A short stretch of strand, the loop leading into it and the neighbouring helices make up the surface this antibody Fv covers. They belong to an ETS domain-containing protein from Endopterygota. Every structure and binding outcome here comes from computation, not measurement.

Target sequence: MPASDITSGSGQIQLWQFLLELLSDSTNATCITWEGTNGEFKLTDPDEVARRWGERKSKPNMNYDKLSRALR

Starting antibody: VH: EVQLVESGGGLVQPGGSLRLSCAASGFTISSYSMHWVRQAPGKGLEWVASIRTSGGSTSYADSVKGRFTISADTSKNTAYLQMNSLRAEDTAVYYCARGAPMFGNFFLLDSPFEYWGQGTLVTVSS VL: DIQMTQSPSSLSASVGDRVTITCRASQSITSYLAWYQQKPGKAPKLLIYSASSLESGVPSRFSGSRSGTDFTLTISSLQPEDFATYYCQQYYSYYSYTFGQGTKVEIK

This is the structural model for those sequences.
Amino acid sequence: MPASDITSGSGQIQLWQFLLELLSDSTNATCITWEGTNGEFKLTDPDEVARRWGERKSKPNMNYDKLSRALR
Amino acid sequence: EVQLVESGGGLVQPGGSLRLSCAASGFTISSYSMHWVRQAPGKGLEWVASIRTSGGSTSYADSVKGRFTISADTSKNTAYLQMNSLRAEDTAVYYCARGAPMFGNFFLLDSPFEYWGQGTLVTVSS
Amino acid sequence: DIQMTQSPSSLSASVGDRVTITCRASQSITSYLAWYQQKPGKAPKLLIYSASSLESGVPSRFSGSRSGTDFTLTISSLQPEDFATYYCQQYYSYYSYTFGQGTKVEIK
């Protein structure tokens, strides 16, 4: 049951919640994974993470530049 | 506005020690990774050391391991580079730079160096 | 360590020229490559991150691209303020960052 199909059109999910959702499933390691120590993480494919974030928010022009600013 | 101001450079004899400071303003250093990058006269950029927040990790270039120690004092919003057993090849302008942001309680590892100080010169000469 | 081989080491060009600088990584770094511009006596300035993403405030004549482990910085029409030294940097290896040797772009 994909979580994105349940999301209302409100866009209530926050970016940090979305990233934690991806990180909780090790099959997503091709685009995001825990690495280093003490809550350190790596975007192994930052463009794919941005694409998925855009899909979740229904914003098709999301890219890593915009994602990177949101992470700051 | 984000600013990084290095200080503590100077002339030092081989085998000596020096401590560099990087005073940050416009942001809280505990929320970012901090880095030292050096540039020998007429040469390219060489990464030296990195630190990620309290409880995070430090990393060093092979050329400085065991001689240099990076640290941070969040109460002073300042990063430091303690340089021991200095050699002539350590002569360089030393820059500090801000890297990866902390996101909540998590630290993004993959970040370029967006903000740089203007550097401080270290000269190691007899 | 990941070696970054940058070429050419220097080039001479005229205002209006298209300039291309290349950087090759010794192993895959995904898209974790940055390009910096440095003018004499100044700190480096970030131009491009993630191989092709333009930093805020950087003119659109700068662009970056990736093909496997080969990365390219292009200045489509060189301006007087673009005469500088350019460095690539991988940031895939967060425990051992490395820079290319630099490319000095000079006035002809």
């Amino acid at each position: 049951m994909p979580a994105s199909d349940i999301t209302s059109g409100s866009g209530q999910i926050q970016l940090w919640q979305f990233l934690l959702e991806l990180l909780s499933d090790s099959t997503n390691a091709t685009c995001i994974t825990w690495e280093g120590t003490n809550g350190e993480f790596k975007l192994t494919d930052p463009d794919e993470v941005a694409r998925r974030w855009g899909e979740r928010k229904s914003k098709p022009n999301m890219n890593y530049d915009k994602l990177s600013r949101a992470l700051r | 506005e984000v600013q990084l101001v290095e200080s503590g450079g100077g002339l030092v004899q081989p085998g000596g020690s020096l401590r560099l400071s990087c005073a940050a303003s416009g942001f809280t250093i505990s929320s970012y990774s901090m880095h030292w990058v050096r540039q020998a006269p007429g040469k390219g950029l060489e990464w030296v050391a990195s630190i990620r927040t309290s409880g995070g990790s430090t990393s060093y270039a092979d050329s400085v391991k065991g001689r240099f120690t990076i640290s941070a004092d969040t109460s002073k919003n300042t990063a430091y580079l303690q340089m021991n057993s200095l050699r002539a090849e350590d002569t360089a302008v030393y820059y500090c730079a801000r890297g990866a942001p902390m996101f909540g309680n998590f630290f993004l590892l993959d970040s370029p160096f967006e903000y740089w100080g203007q550097g401080t010169l270290v000269t190691v000469s007899s | 360590d990941i070696q970054m081989t940058q070429s050419p080491s220097s080039l001479s060009a005229s205002v209006g020229d298209r300039v291309t600088i290349t950087c090759r990584a010794s192993q895959s770094i995904t898209s974790y490559l940055a390009w910096y511009q440095q003018k004499p006596g100044k700190a480096p300035k970030l131009l491009i991150y993630s191989a092709s993403s333009l930093e805020s405030g950087v003119p659109s004549r700068f662009s970056g691209s990736r093909s496997g482990t080969d990365f390219t910085l292009t200045i489509s029409s060189l301006q007087p303020e673009d005469f500088a030294t350019y460095y690539c940097q991988q940031y895939y290896s967060y425990y051992s960052y490395t820079f290319g040797q630099g490319t000095k772009v000079e006035i002809k």

Antibody residues are marked HC (heavy chain) or LC (light chain), and unmarked residues are the target's. Numbering runs sequentially along each chain. The starting antibody, which cannot be placed reliably on the target, is the current lead until a variant beats it.

Q: What comes of swapping HC Gly55 to Arg, HC Asn105 to Pro and LC Thr30 to Ser?

A: A predicted loss, so the swaps are dropped. Neither design has a dependable binding position, leaving no contacts to explain the difference.

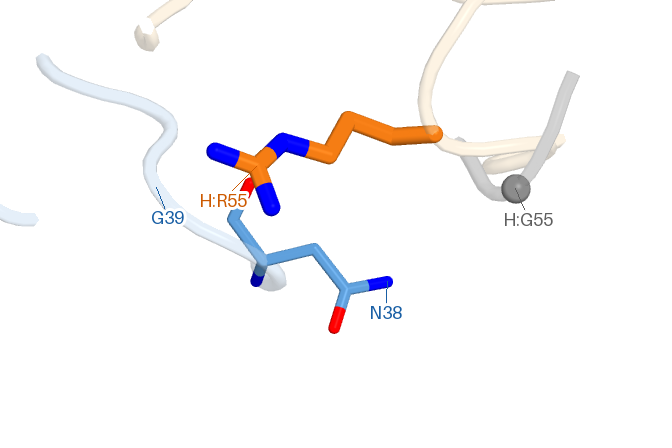
HC Gly55 to Arg near Asn38 and Gly39, with the old side chain gray, the new one orange and target residues blue. Here and below, any dashes link polar atoms that lie close in one sampled model; only those that persist from model to model count as bonds in the text.

Q: How about HC Asp110 to Glu with LC Tyr32 to Phe?

A: This is a better predicted binder and becomes the current lead. The antibody now has a defined position. In CDR-H3, HC Glu110 lies against Lys42 and hydrogen-bonds to the Leu43 backbone. In CDR-L1, HC Phe32 meets Leu43, Pro46 and Tyr64, a largely nonpolar patch suited to a plain aromatic ring. This round alone cannot divide the credit.

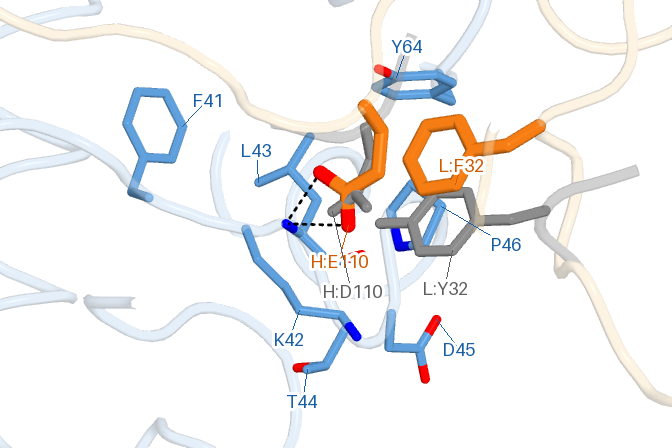
LC Tyr32 to Phe and HC Asp110 to Glu, with Lys42, Leu43, Pro46 and Tyr64.

Q: What follows from HC Ser57 to His, HC Phe107 to Tyr and HC Glu114 to Arg?

A: The variant comes out behind in the prediction, and its placement becomes uncertain. In the current lead, HC Ser57 hydrogen-bonds to Glu40, HC Phe107 pairs its backbone with Gly39 and Phe41, and HC Glu114 forms a salt bridge with Arg72. Facing Arg72 with another positive charge is a plausible cause, though not an isolated one.

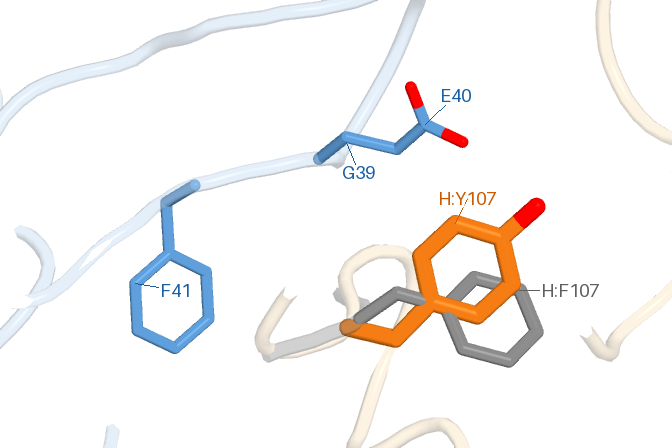
HC Phe107 to Tyr beside Gly39, Glu40 and Phe41.

Q: And HC Asn105 to Asp with LC Tyr49 to Ile?

A: The prediction is about level, so the current lead stays. HC Asn105 only grazes Gly39, and Asp makes no lasting contact. At framework position LC 49, Ile gives up a hydrogen bond to Arg69 but still rests against Arg72, suggesting that bond is dispensable.

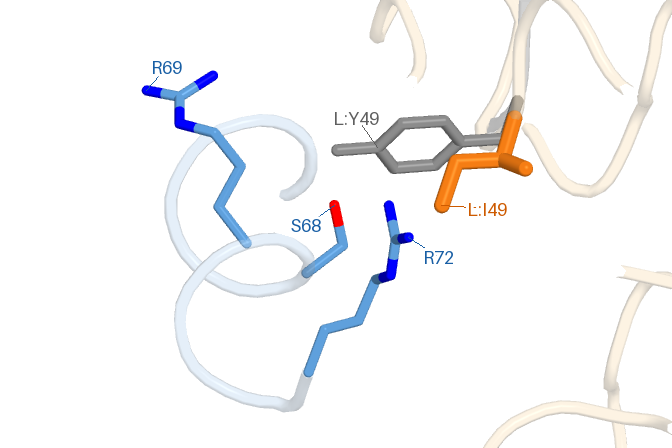
LC Tyr49 to Ile with Ser68, Arg69 and Arg72.

Q: What do LC Phe32 to His and LC Tyr49 to Leu do?

A: They give a poorer predicted binder, which is set aside. It has no reliable placement, so its contacts are unknown. Polar His may suit the Leu43, Pro46 and Tyr64 patch less than Phe does, but removing the ring beside Arg69 and Arg72 could also contribute.

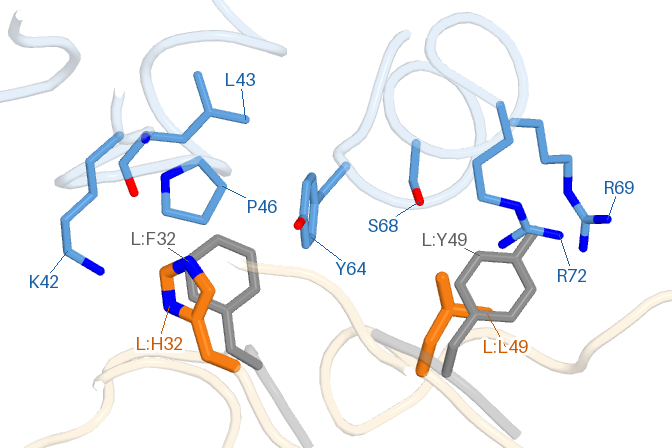
LC Phe32 to His and LC Tyr49 to Leu, with Leu43, Pro46, Tyr64, Arg69 and Arg72.

Q: How does HC Gly55 to Arg fare alone?

A: It is predicted to bind more tightly and is carried forward. Gly at this CDR-H2 position merely brushes Thr37, whereas Arg hydrogen-bonds to the Asn38 backbone and lies along Glu40. A long, positive side chain seems well matched to this acidic loop. The same swap was part of the first round's losing trio, so a group's result need not apply to each member.

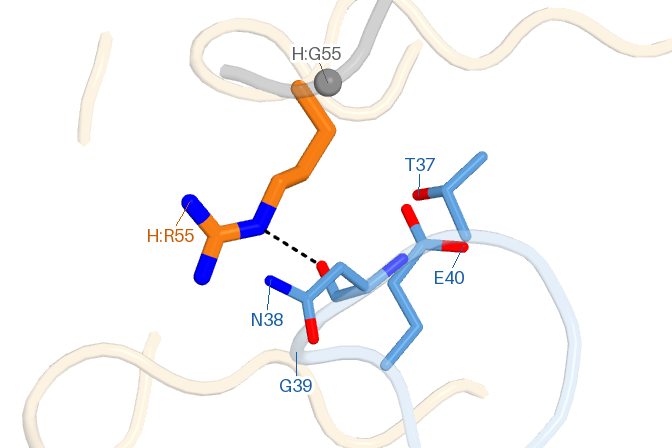
HC Gly55 to Arg beside Thr37, Asn38, Gly39 and Glu40.

Q: What about HC Arg55 to Asn?

A: That brings a large predicted loss, and Arg stays. Asn hydrogen-bonds to Thr37 and Glu40, but the bond to Asn38 goes, as does the one between HC Ser57 and Glu40. The new bonds apparently cannot replace Arg's reach and charge.

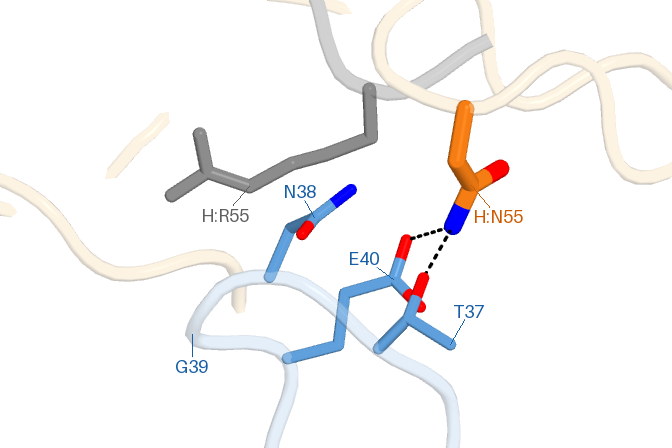
HC Arg55 to Asn with the loop from Thr37 to Glu40.

Q: What happens with LC Phe32 to Tyr?

A: It comes out far behind in the prediction, so Phe is kept. Tyr still touches Pro46 and Tyr64 but trades packing against Leu43 for a hydrogen bond to its backbone. Elsewhere, HC Arg55 loses its packing against Glu40. The only addition is a hydroxyl, which may be costly to bury here or may nudge the antibody out of position.

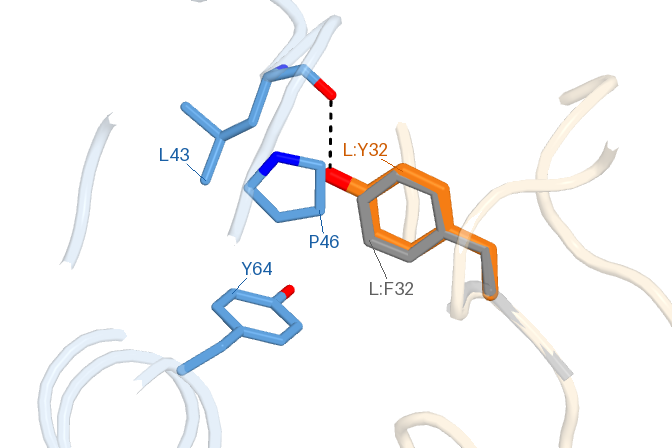
LC Phe32 to Tyr among Leu43, Pro46 and Tyr64.

Q: Where do HC Phe107 to Tyr, LC Ser50 to Ala and LC Leu54 to Glu take the design?

A: To a predicted gain, and all three join the current lead. Their own contacts are unchanged and do not explain it: HC 107 pairs with the Gly39 and Phe41 backbone, while in CDR-L2, LC 50 touches Tyr64 and the LC 54 backbone bonds to Arg69. Elsewhere, LC Arg66 gains a salt bridge with Asp47, and HC Ser57 loses a hydrogen bond to Thr37.

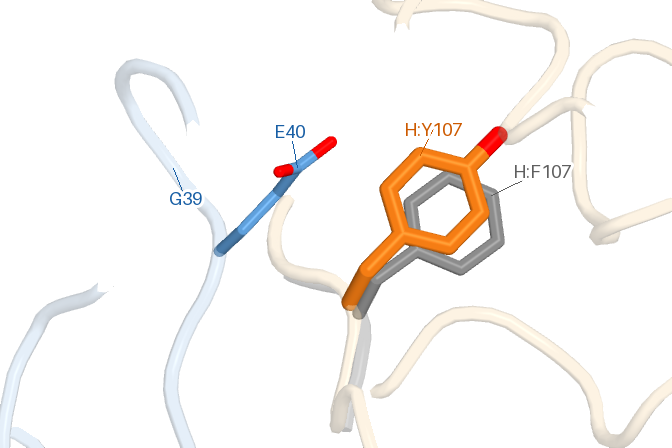
HC Phe107 to Tyr next to Gly39 and Glu40.

Q: What is the effect of HC Pro101 to Ala, LC Tyr94 to Ser and LC Ser96 to Gly?

A: The variant is predicted to bind far more weakly and is dropped. HC 101 loses contact with Arg72, and LC 94, in CDR-L3, lets go of Glu35. LC 96 has no stable contact either way. Other residues gain and lose contacts around Lys42, and the Asp47 salt bridge disappears. Trimming three side chains together may loosen the overall fit.

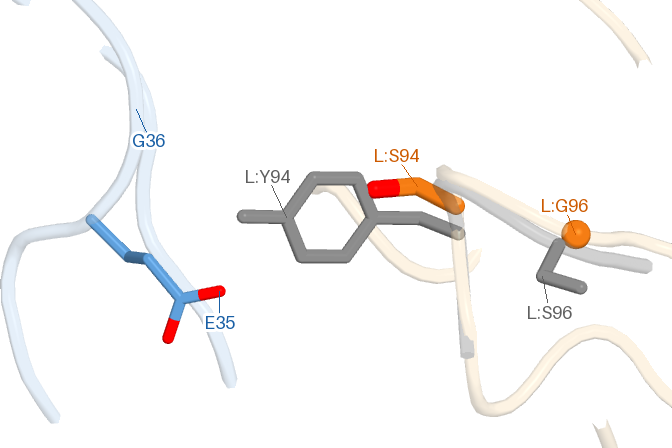
LC Tyr94 to Ser and LC Ser96 to Gly near Glu35 and Gly36.

Q: How about HC Thr53 to Pro, HC Pro101 to Lys and HC Phe103 to Val?

A: This set comes out ahead in the prediction and becomes the current lead. HC Phe103 touched Leu15, Trp16, Leu19 and Leu71, while Val meets Trp16, Phe41 and Leu71. HC Arg55 also picks up Gly39. Neither HC Pro53 nor HC Lys101 holds a target contact. Compact Val may fit this hydrophobic patch better, but both proline changes could alter loop shape too.

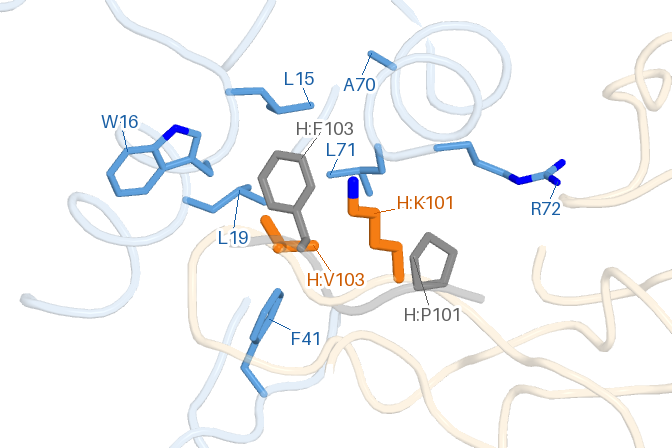
HC Phe103 to Val and HC Pro101 to Lys, with Trp16, Phe41, Leu71 and Arg72.

Q: What does HC Gly104 to Met do?

A: Predicted binding is essentially unchanged, and Gly stays. Met rests against Trp16, which Gly only skims, but the extra nonpolar contact brings no evident benefit.

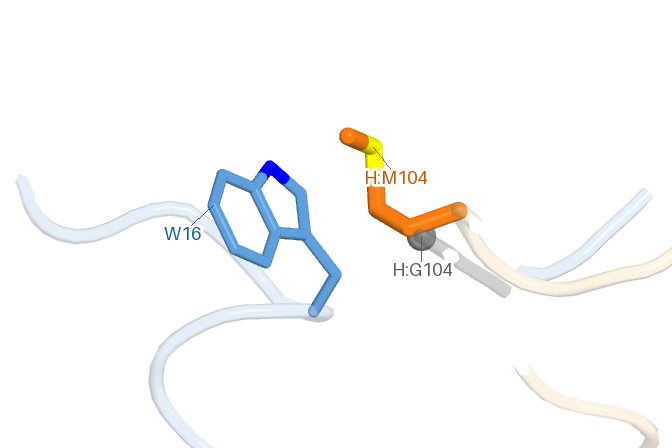
HC Gly104 to Met beside Trp16.

Q: And HC Phe106 to Glu with LC Ser53 to Trp?

A: The result is a much poorer predicted binder, with no trustworthy placement, and it is discarded. In the current lead, HC Phe106 nestles among Leu20, Trp34, Gly39 and Phe41, and LC Ser53 hydrogen-bonds to Asp65 and Ser68. Burying a charge in a greasy pocket or crowding a polar site with a bulky ring could each be responsible.

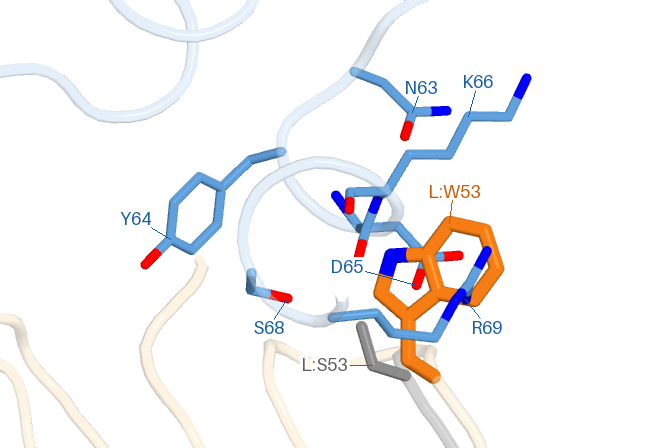
LC Ser53 to Trp, overlaid on the earlier design's pose, near Asp65, Ser68 and Arg69.

Q: What comes of HC Val103 to Phe, LC Phe32 to Tyr and LC Ser53 to Leu?

A: A large predicted loss, leaving the current lead in place. HC Phe103 regains Leu15 and Leu19 but loses Phe41, and LC Tyr32 again bonds to the Leu43 backbone. LC Leu53 replaces Ser's hydrogen bonds with packing against Asp65 and Arg69. The Tyr swap was costly alone, so the other two cannot be judged from this round.

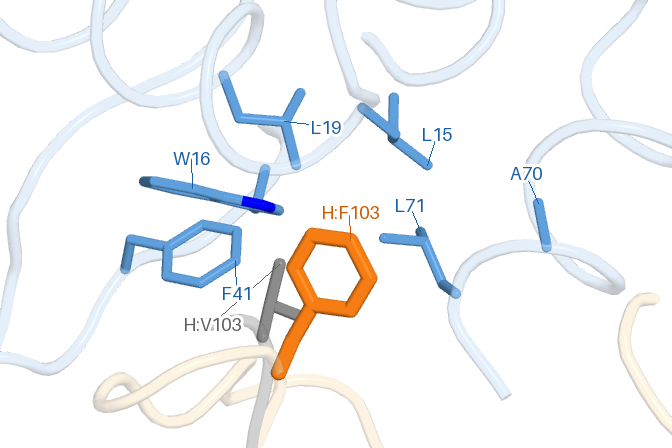
HC Val103 to Phe among Leu15, Trp16, Leu19, Phe41 and Leu71.

Q: How do HC Glu110 to Asp and LC Tyr94 to Ser fare?

A: The pair comes out behind in the prediction and is not kept. Local contacts offer little explanation: Asp retains Glu's contacts and adds a salt bridge with Lys42, while Ser this time holds on to Glu35. The cost may lie farther away, since Glu40 loses both its salt bridge with HC Arg52 and its packing with HC Arg55.

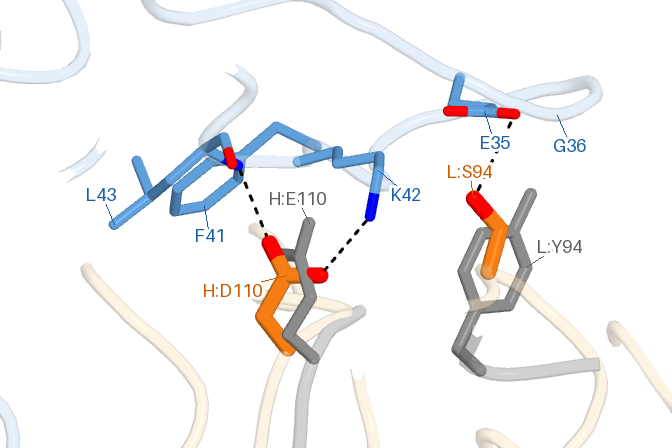
HC Glu110 to Asp and LC Tyr94 to Ser, with Glu35, Lys42 and Leu43.

The best design overall comes from round eleven and is a far better predicted binder than the start. It carries HC Pro53, HC Arg55, HC Lys101, HC Val103, HC Tyr107, HC Glu110, LC Phe32, LC Ala50 and LC Glu54.

Final sequence: VH: EVQLVESGGGLVQPGGSLRLSCAASGFTISSYSMHWVRQAPGKGLEWVASIRPSRGSTSYADSVKGRFTISADTSKNTAYLQMNSLRAEDTAVYYCARGAKMVGNFYLLESPFEYWGQGTLVTVSS VL: DIQMTQSPSSLSASVGDRVTITCRASQSITSFLAWYQQKPGKAPKLLIYAASSEESGVPSRFSGSRSGTDFTLTISSLQPEDFATYYCQQYYSYYSYTFGQGTKVEIK

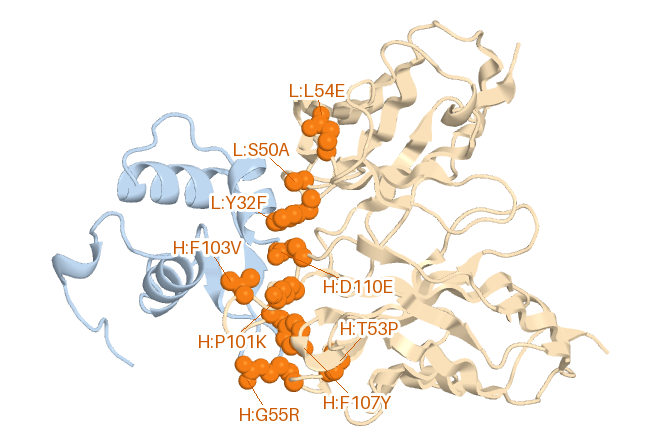
The final complex, with the target pale blue, the antibody pale orange and side chains that differ from the start as orange spheres.

For this target, the predictions favor a CDR-H3 that pairs backbone to backbone with Gly39 and Phe41 through HC 107 and HC 109, and offers nonpolar side chains at HC 103, HC 106 and HC 108 to the surface around Phe41. A ring without a hydroxyl at LC 32 suits Leu43, Pro46 and Tyr64.

Around that core, the modelled interface matches charges, with HC Arg52 and HC Arg55 at Glu40, HC Glu110 at Lys42, and HC Glu114 and LC Glu55 at Arg72. HC Ser57, LC Ser53 and LC Tyr94 supply hydrogen bonds.

The clearest things to avoid are Tyr at LC 32 and Asn in place of HC Arg55, each a large predicted loss alone. A charge at HC 106, a positive charge at HC 114 and bulk at LC 53 look risky, though they appear only in combinations. Here, a new hydrogen bond or salt bridge does not guarantee a predicted gain, so judge each swap by the whole interface.